# Editing a nanobody against Alistipes thioredoxin

The target is thioredoxin from Alistipes, a member of a family of small proteins that reduce disulfide bonds.

Target sequence: MKDFDKIIWRDAVTLADFFATWCGPCQAMVPVIDRFQTEMNGRADVYRIDVDDPDMLEIVRRYNISSVPTLVIFRRGEVLWRRSGLIGYRELREAFDTIEQREHAVHH

Starting nanobody: QVQLVESGGALVQPGGSLRLSCAASGFTASDYATRWYRQAPGKEREWVAGMSASGRFKSYEDSVKGRFTISRDDARNTVYLQMNSLKPEDTAVYYCNVKIDRDYWGQGTQVTVSS

Predicted complex (target, then binder):
Amino acid sequence: MKDFDKIIWRDAVTLADFFATWCGPCQAMVPVIDRFQTEMNGRADVYRIDVDDPDMLEIVRRYNISSVPTLVIFRRGEVLWRRSGLIGYRELREAFDTIEQREHAVHH
Amino acid sequence: QVQLVESGGALVQPGGSLRLSCAASGFTASDYATRWYRQAPGKEREWVAGMSASGRFKSYEDSVKGRFTISRDDARNTVYLQMNSLKPEDTAVYYCNVKIDRDYWGQGTQVTVSS
């Protein structure tokens, strides 16, 4: 979807959650993602991408999404981090904090 | 008249293999995501594996990853669960499931893994 491209090219950090409705671990990720979105309070954008949505096929292929769940962190059109499989909130938050520190240092 | 009929459950020894079948009728299996669940005595029904309609994405419960494989034969309108390296903890009634307008379930097939 062209709207997704516009979102990931922004200066804001975007967390993309590639999921499927039939995927058990994907459902277990929902409360983790919801907590992340709430606690970020606008510091990062969260988008959930249903890999079975025909409108998302190009994006799924472009970023070589081959398993669900897969989390990807974007900024300025670049993939900053990705992880396949279920993770907990602490691991996601630590990844985000590390990325945020790195991005701050690089852009000084 | 969506129907799902599981078969292939048996008594096997630990380390053995089984292939479960889920024969679908009243719909085209490749149009919908399909799932396998299992229920052991005294436990809640739990998700085991799932596959997208296209067959491109598959996902498994951690305890069965690397041992179980979901697949489909479109010509037979049948979904499979290949189960290898079976353990006593895999003992359960196995159900296939599809969600169309609602969840549809088969009657289940009993798998027993016992030494």

The site centres on the target's W22, which leads into C23, G24 and P25 and lies near a nonpolar patch of V51, V60 and I65. The nanobody meets it with CDR1, CDR2 and framework residue W47, numbered sequentially along the chain rather than by an antibody scheme.

All structures and binding effects here are model predictions, and none is an experimental finding. Each candidate is made from and compared with the incumbent, the best design so far. Edits always name binder residues.

## 1. F57L and S59D

In CDR2, F57 rests against the target's W22, V51, V60, I65 and S66, while S59 touches W22. What happens with leucine and aspartate in their places?

Prediction: Computed binding goes down, and the model finds no reliable pose. Lost aromatic surface or the added charge could be responsible, but the pair cannot tell us which.

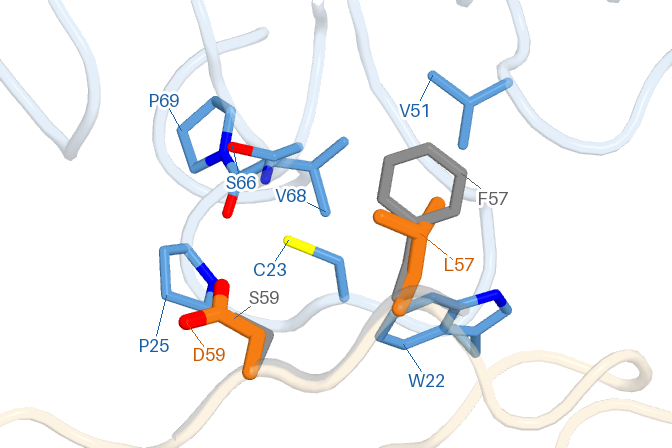
F57L and S59D, laid onto the earlier design's pose near target W22, V51 and V68, with old side chains gray, new ones orange and target residues blue. Dashes in these pictures mark polar contacts in a single prediction; the text goes by what most predictions agree on, which may be fewer bonds.

## 2. S59D

What does S59D do alone, turning the small, neutral serine beside the target's W22 into an acid?

Prediction: Predicted binding is reduced, with no dependable placement on the target. This edit is enough to do harm, perhaps because a carboxylate gives up water here without gaining a positive partner.

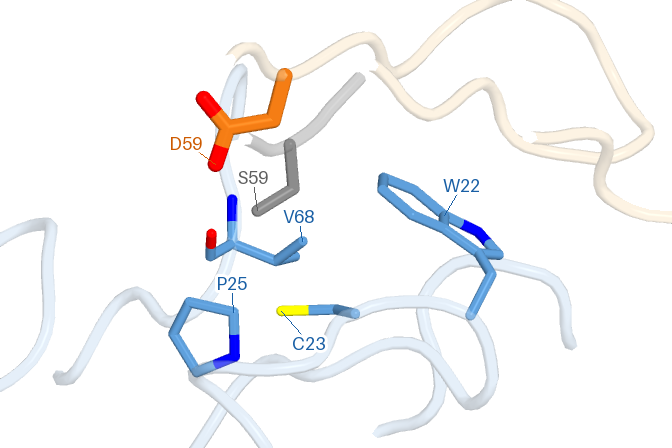
S59D with target W22, C23, P25 and V68.

## 3. F57G

The ring of F57 spans the target's W22 and the nonpolar patch. How does the design fare with glycine, which has no side chain?

Prediction: Computed binding drops, and the docking becomes uncertain. Removing the ring probably leaves the patch uncovered, and glycine may also loosen CDR2.

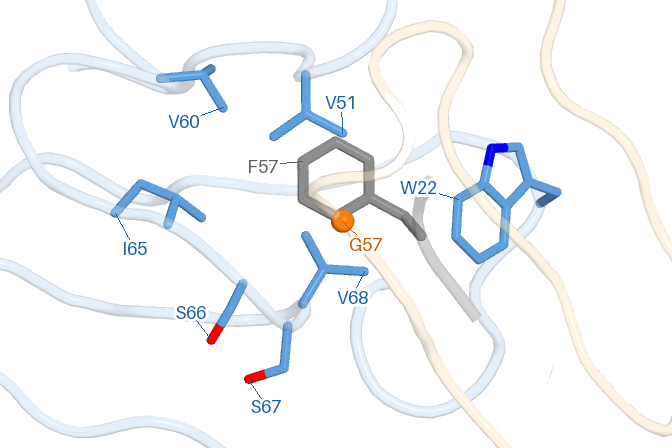
F57G with target W22, V51, V60, I65 and S66.

## 4. A33P and F57Y

A33 in CDR1 lies against the target's W22, and F57 covers the neighbouring patch. What follows when the first becomes proline and the second gains a hydroxyl as tyrosine?

Prediction: The pair lowers predicted binding and yields no trustworthy pose. Proline restricts the backbone and tyrosine brings polarity to a greasy surface, but this candidate does not separate their effects.

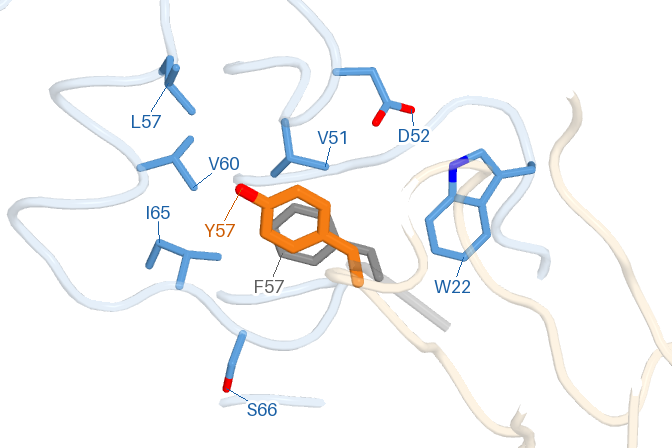
F57Y, one of the two edits, with target W22, V51, D52, V60 and I65.

## 5. A33K

Alanine 33 offers the target's W22 only a methyl group. What is the effect of a long, positively charged lysine?

Prediction: Computed binding goes down, and the model cannot place the nanobody with confidence. The space beside the tryptophan may suit only a compact, uncharged residue.

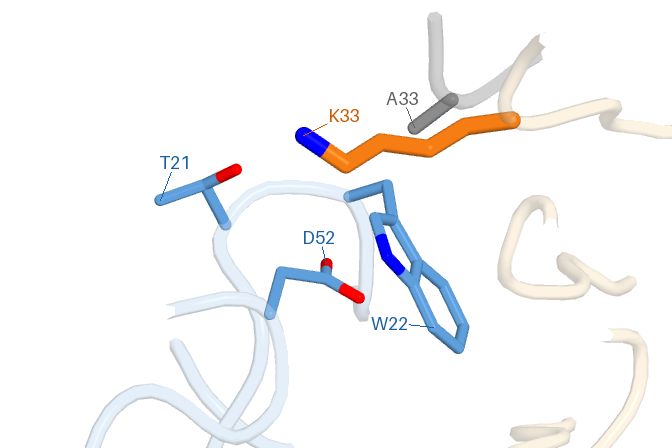
A33K with target T21, W22 and D52.

## 6. R35K and S59H

R35 in CDR1 and S59 in CDR2 both contact the target's W22. How do a lysine, which keeps the charge, and a bulkier histidine compare?

Prediction: Predicted binding is reduced, with no settled pose. Lysine may lie less well against the tryptophan, or histidine may crowd it; neither edit is isolated.

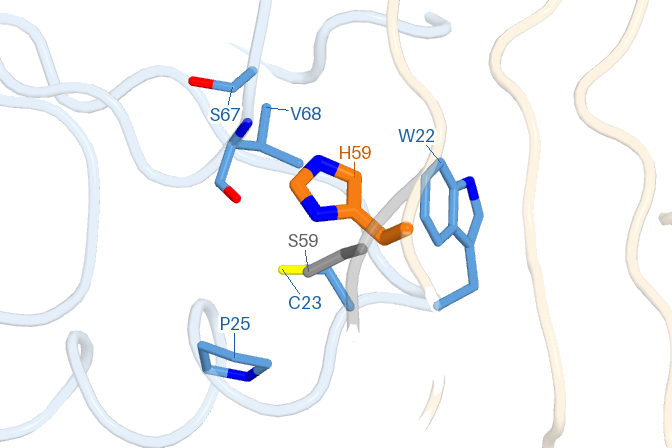
S59H, one of the two edits, with target W22, C23, P25 and V68.

## 7. F57S and S59Y

F57 covers the target's nonpolar patch and S59 sits beside W22. What if serine goes to 57 and an aromatic tyrosine to 59?

Prediction: Computed binding falls, and no convincing complex emerges. Serine probably leaves the patch bare, as glycine would, and a ring two positions along evidently does not compensate.

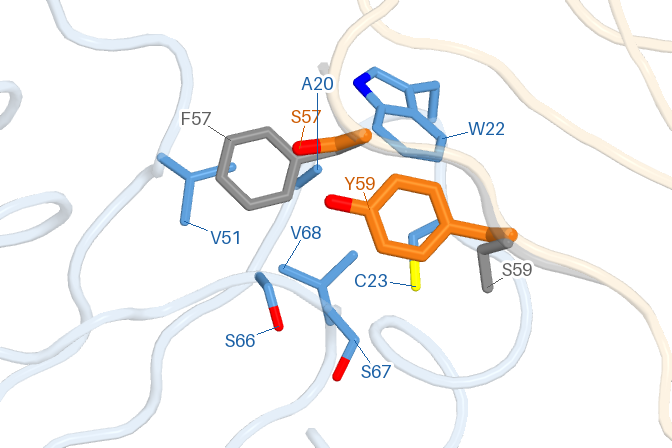
S59Y and F57S, laid onto the earlier design's pose near target W22, C23, V51 and V68.

## 8. M51W

M51 in CDR2 only grazes the target's W22. What does a large, rigid tryptophan do here?

Prediction: The edit reduces predicted binding and leaves the pose in doubt. With so little original contact to lose, a plausible cause is that the extra bulk distorts CDR2.

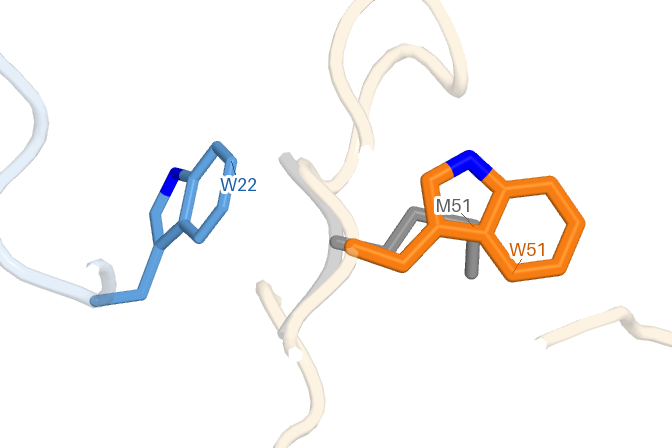
M51W with target W22.

## 9. G50Y

G50, at the start of CDR2, has only marginal contact with the target's W22. What comes of giving it a tyrosine ring?

Prediction: Computed binding goes down, without a credible docked arrangement. The absence of a side chain here may be what leaves room for the target's tryptophan.

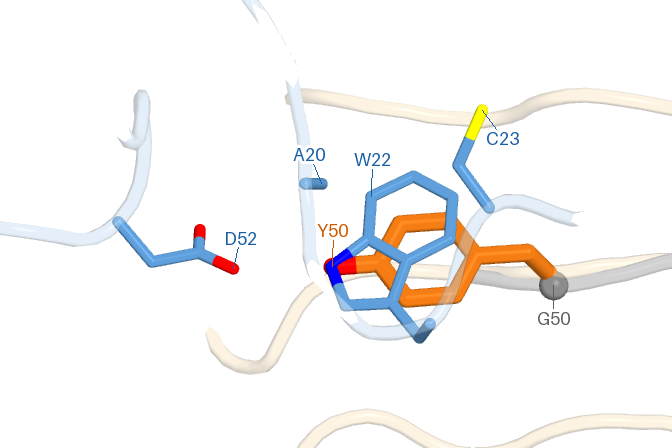
G50Y, laid onto the earlier design's pose near target A20, W22, C23 and D52.

## 10. F57Y

How does F57Y fare alone, keeping the ring that meets the target's W22, V51, V60, I65 and S66 while adding a hydroxyl?

Prediction: Predicted binding is reduced, and the pose is unreliable. The patch seems to have no good place for the hydroxyl. This edit could account for candidate 4, leaving the effect of A33P open.

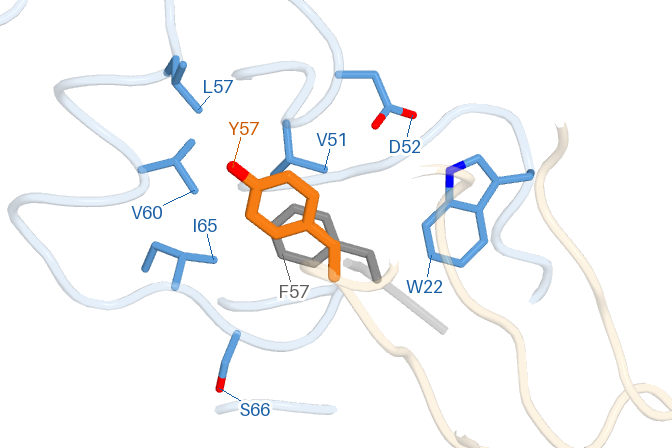
F57Y with target W22, V51, D52, V60 and I65.

## 11. K58M

K58 in CDR2 just brushes the target's W22. What happens with methionine, similarly long and flexible but uncharged?

Prediction: Computed binding declines, and the model settles on no clear pose. The lysine's faint contact does not explain this, but simply removing the charge brings no predicted benefit.

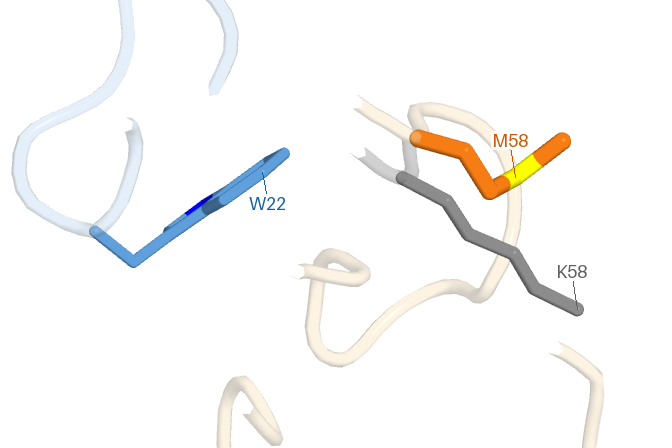
K58M with target W22.

## 12. A33P and K58Y

A33 sits against the target's W22, which K58 scarcely reaches. What is the result of proline at 33 together with tyrosine at 58?

Prediction: Predicted binding is improved, and this candidate becomes the incumbent, carrying both edits forward. P33 keeps the contact with W22. Y58 lies against the target's S66 and S67, forms backbone-to-backbone hydrogen bonds with S66 and V68, and makes a further hydrogen bond to S66.

Backbone bonds do not require tyrosine as such, so the ring may help by seating CDR2 along this target loop. Proline may also steady CDR1, and neither edit can take sole credit.

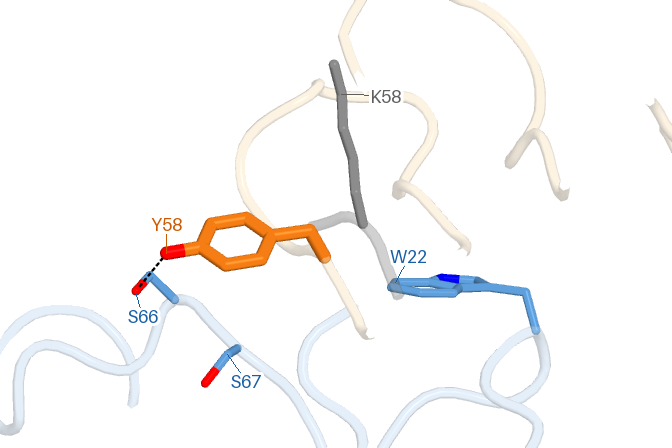
K58Y, one of the two edits, with target W22, S66 and S67.

## 13. G50F and Y58W

G50 is at the fringe of the target's W22, while Y58 engages the loop from S66 to V68. How do phenylalanine and tryptophan fare in these positions?

Prediction: Computed binding goes down sharply, and no reliable pose remains. A ring at 50 may obstruct W22, as suspected for G50Y. Tryptophan might also disturb the backbone pairing, but its share is unknown.

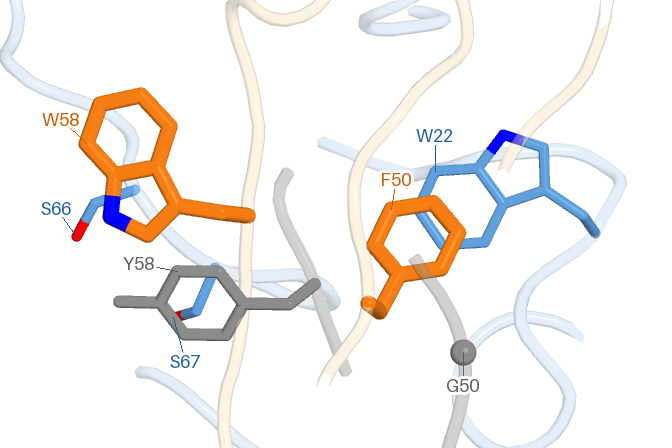
Y58W and G50F with target W22, S66 and S67.

## 14. M51L

M51 makes only glancing contact with the target's W22. What changes with leucine, a shorter, branched nonpolar residue?

Prediction: Predicted binding is greatly improved, and L51 joins the incumbent. It still hardly touches W22, so the contacts do not explain the gain. Leucine may support the shape of CDR2 better than flexible methionine or bulky tryptophan.

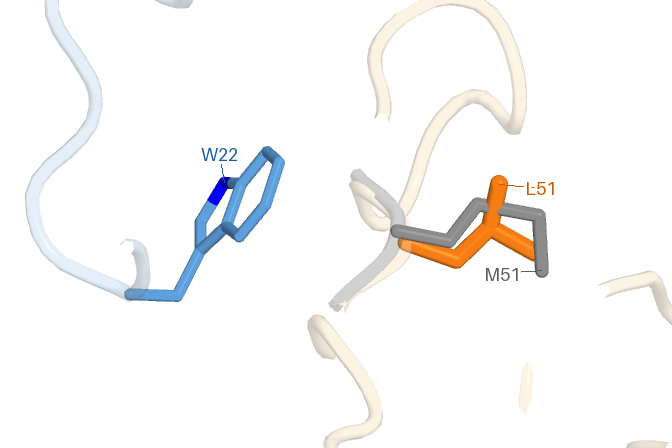
M51L with target W22.

## 15. R35I

R35 places a long, charged side chain against the target's W22. What does a compact, nonpolar isoleucine do instead?

Prediction: Computed binding goes up, and the incumbent now includes I35. The contact with W22 persists. Isoleucine probably supplies a hydrophobic surface without the cost of partly burying a charge, a cost the earlier lysine would have kept.

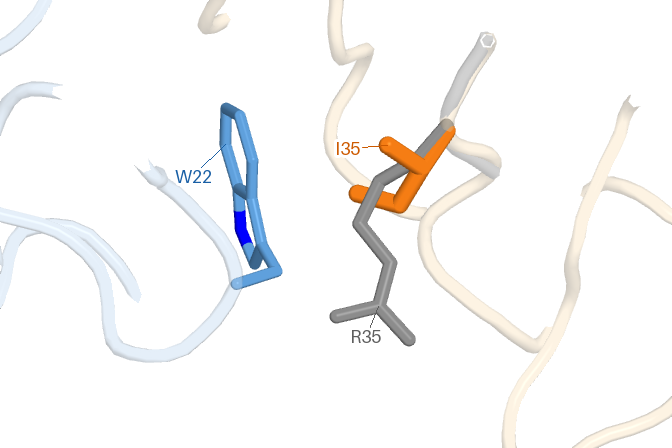
R35I with target W22.

## 16. I35P and F57L

I35 contacts the target's W22, and F57 bridges W22 and the nonpolar patch. What happens with proline and leucine, both also nonpolar?

Prediction: Predicted binding is greatly reduced, with no dependable pose, so the incumbent stays. Proline lacks a backbone NH and may disrupt the strand at 35, while leucine offers less surface than phenylalanine. Either or both could be the cause.

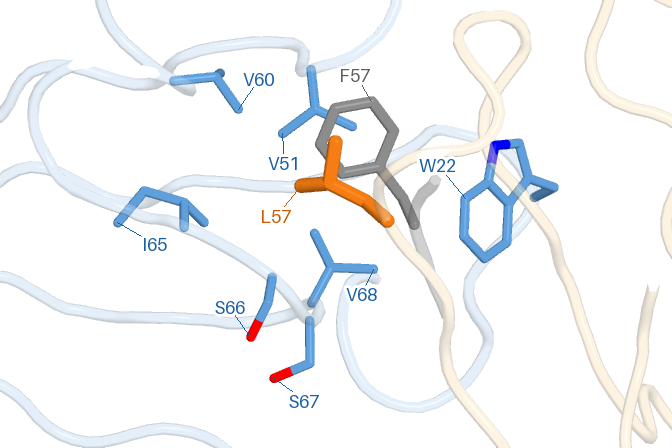
F57L, one of the two edits, with target W22, V51, V60, I65 and S66.

## The overall best design

Candidate 15 is the best, carrying A33P, R35I, M51L and K58Y. Its predicted binding is greatly improved over the start, and its interface is modelled with confidence.

Final nanobody: QVQLVESGGALVQPGGSLRLSCAASGFTASDYPTIWYRQAPGKEREWVAGLSASGRFYSYEDSVKGRFTISRDDARNTVYLQMNSLKPEDTAVYYCNVKIDRDYWGQGTQVTVSS

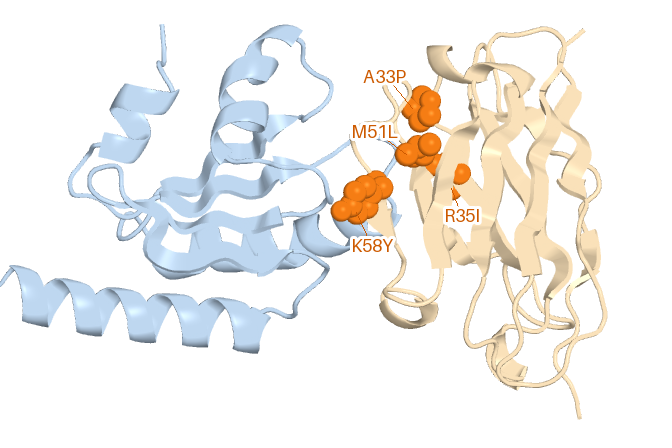
The whole final complex, with the target pale blue, the binder pale orange and side chains that differ from the start as orange spheres.

## What this target wants from a binder

The predictions favor enclosing the target's W22 with uncharged binder residues: compact P33 and I35, small S52, and aromatic W47 and F57. W47 also covers the target's C23 to P25 and hydrogen-bonds to the backbone of W22. F57 extends over V51, V60 and I65, and every candidate replacing it lowers computed binding.

Along the target's S66 to V68 loop, they favor backbone pairing with Y58, which arrives together with P33. Beside it, a small serine suits position 59, which in the final model touches the target's C23 and V68 and hydrogen-bonds to the V68 backbone. Leucine is preferred at 51, despite little direct contact.

The predictions argue against rings at binder position 50, tryptophan at 51, lysine at 33, methionine at 58, aspartate at 59, and even an added hydroxyl at 57. The binder's R56 remains close to the target's like-charged R61, a possible repulsion that no candidate tests.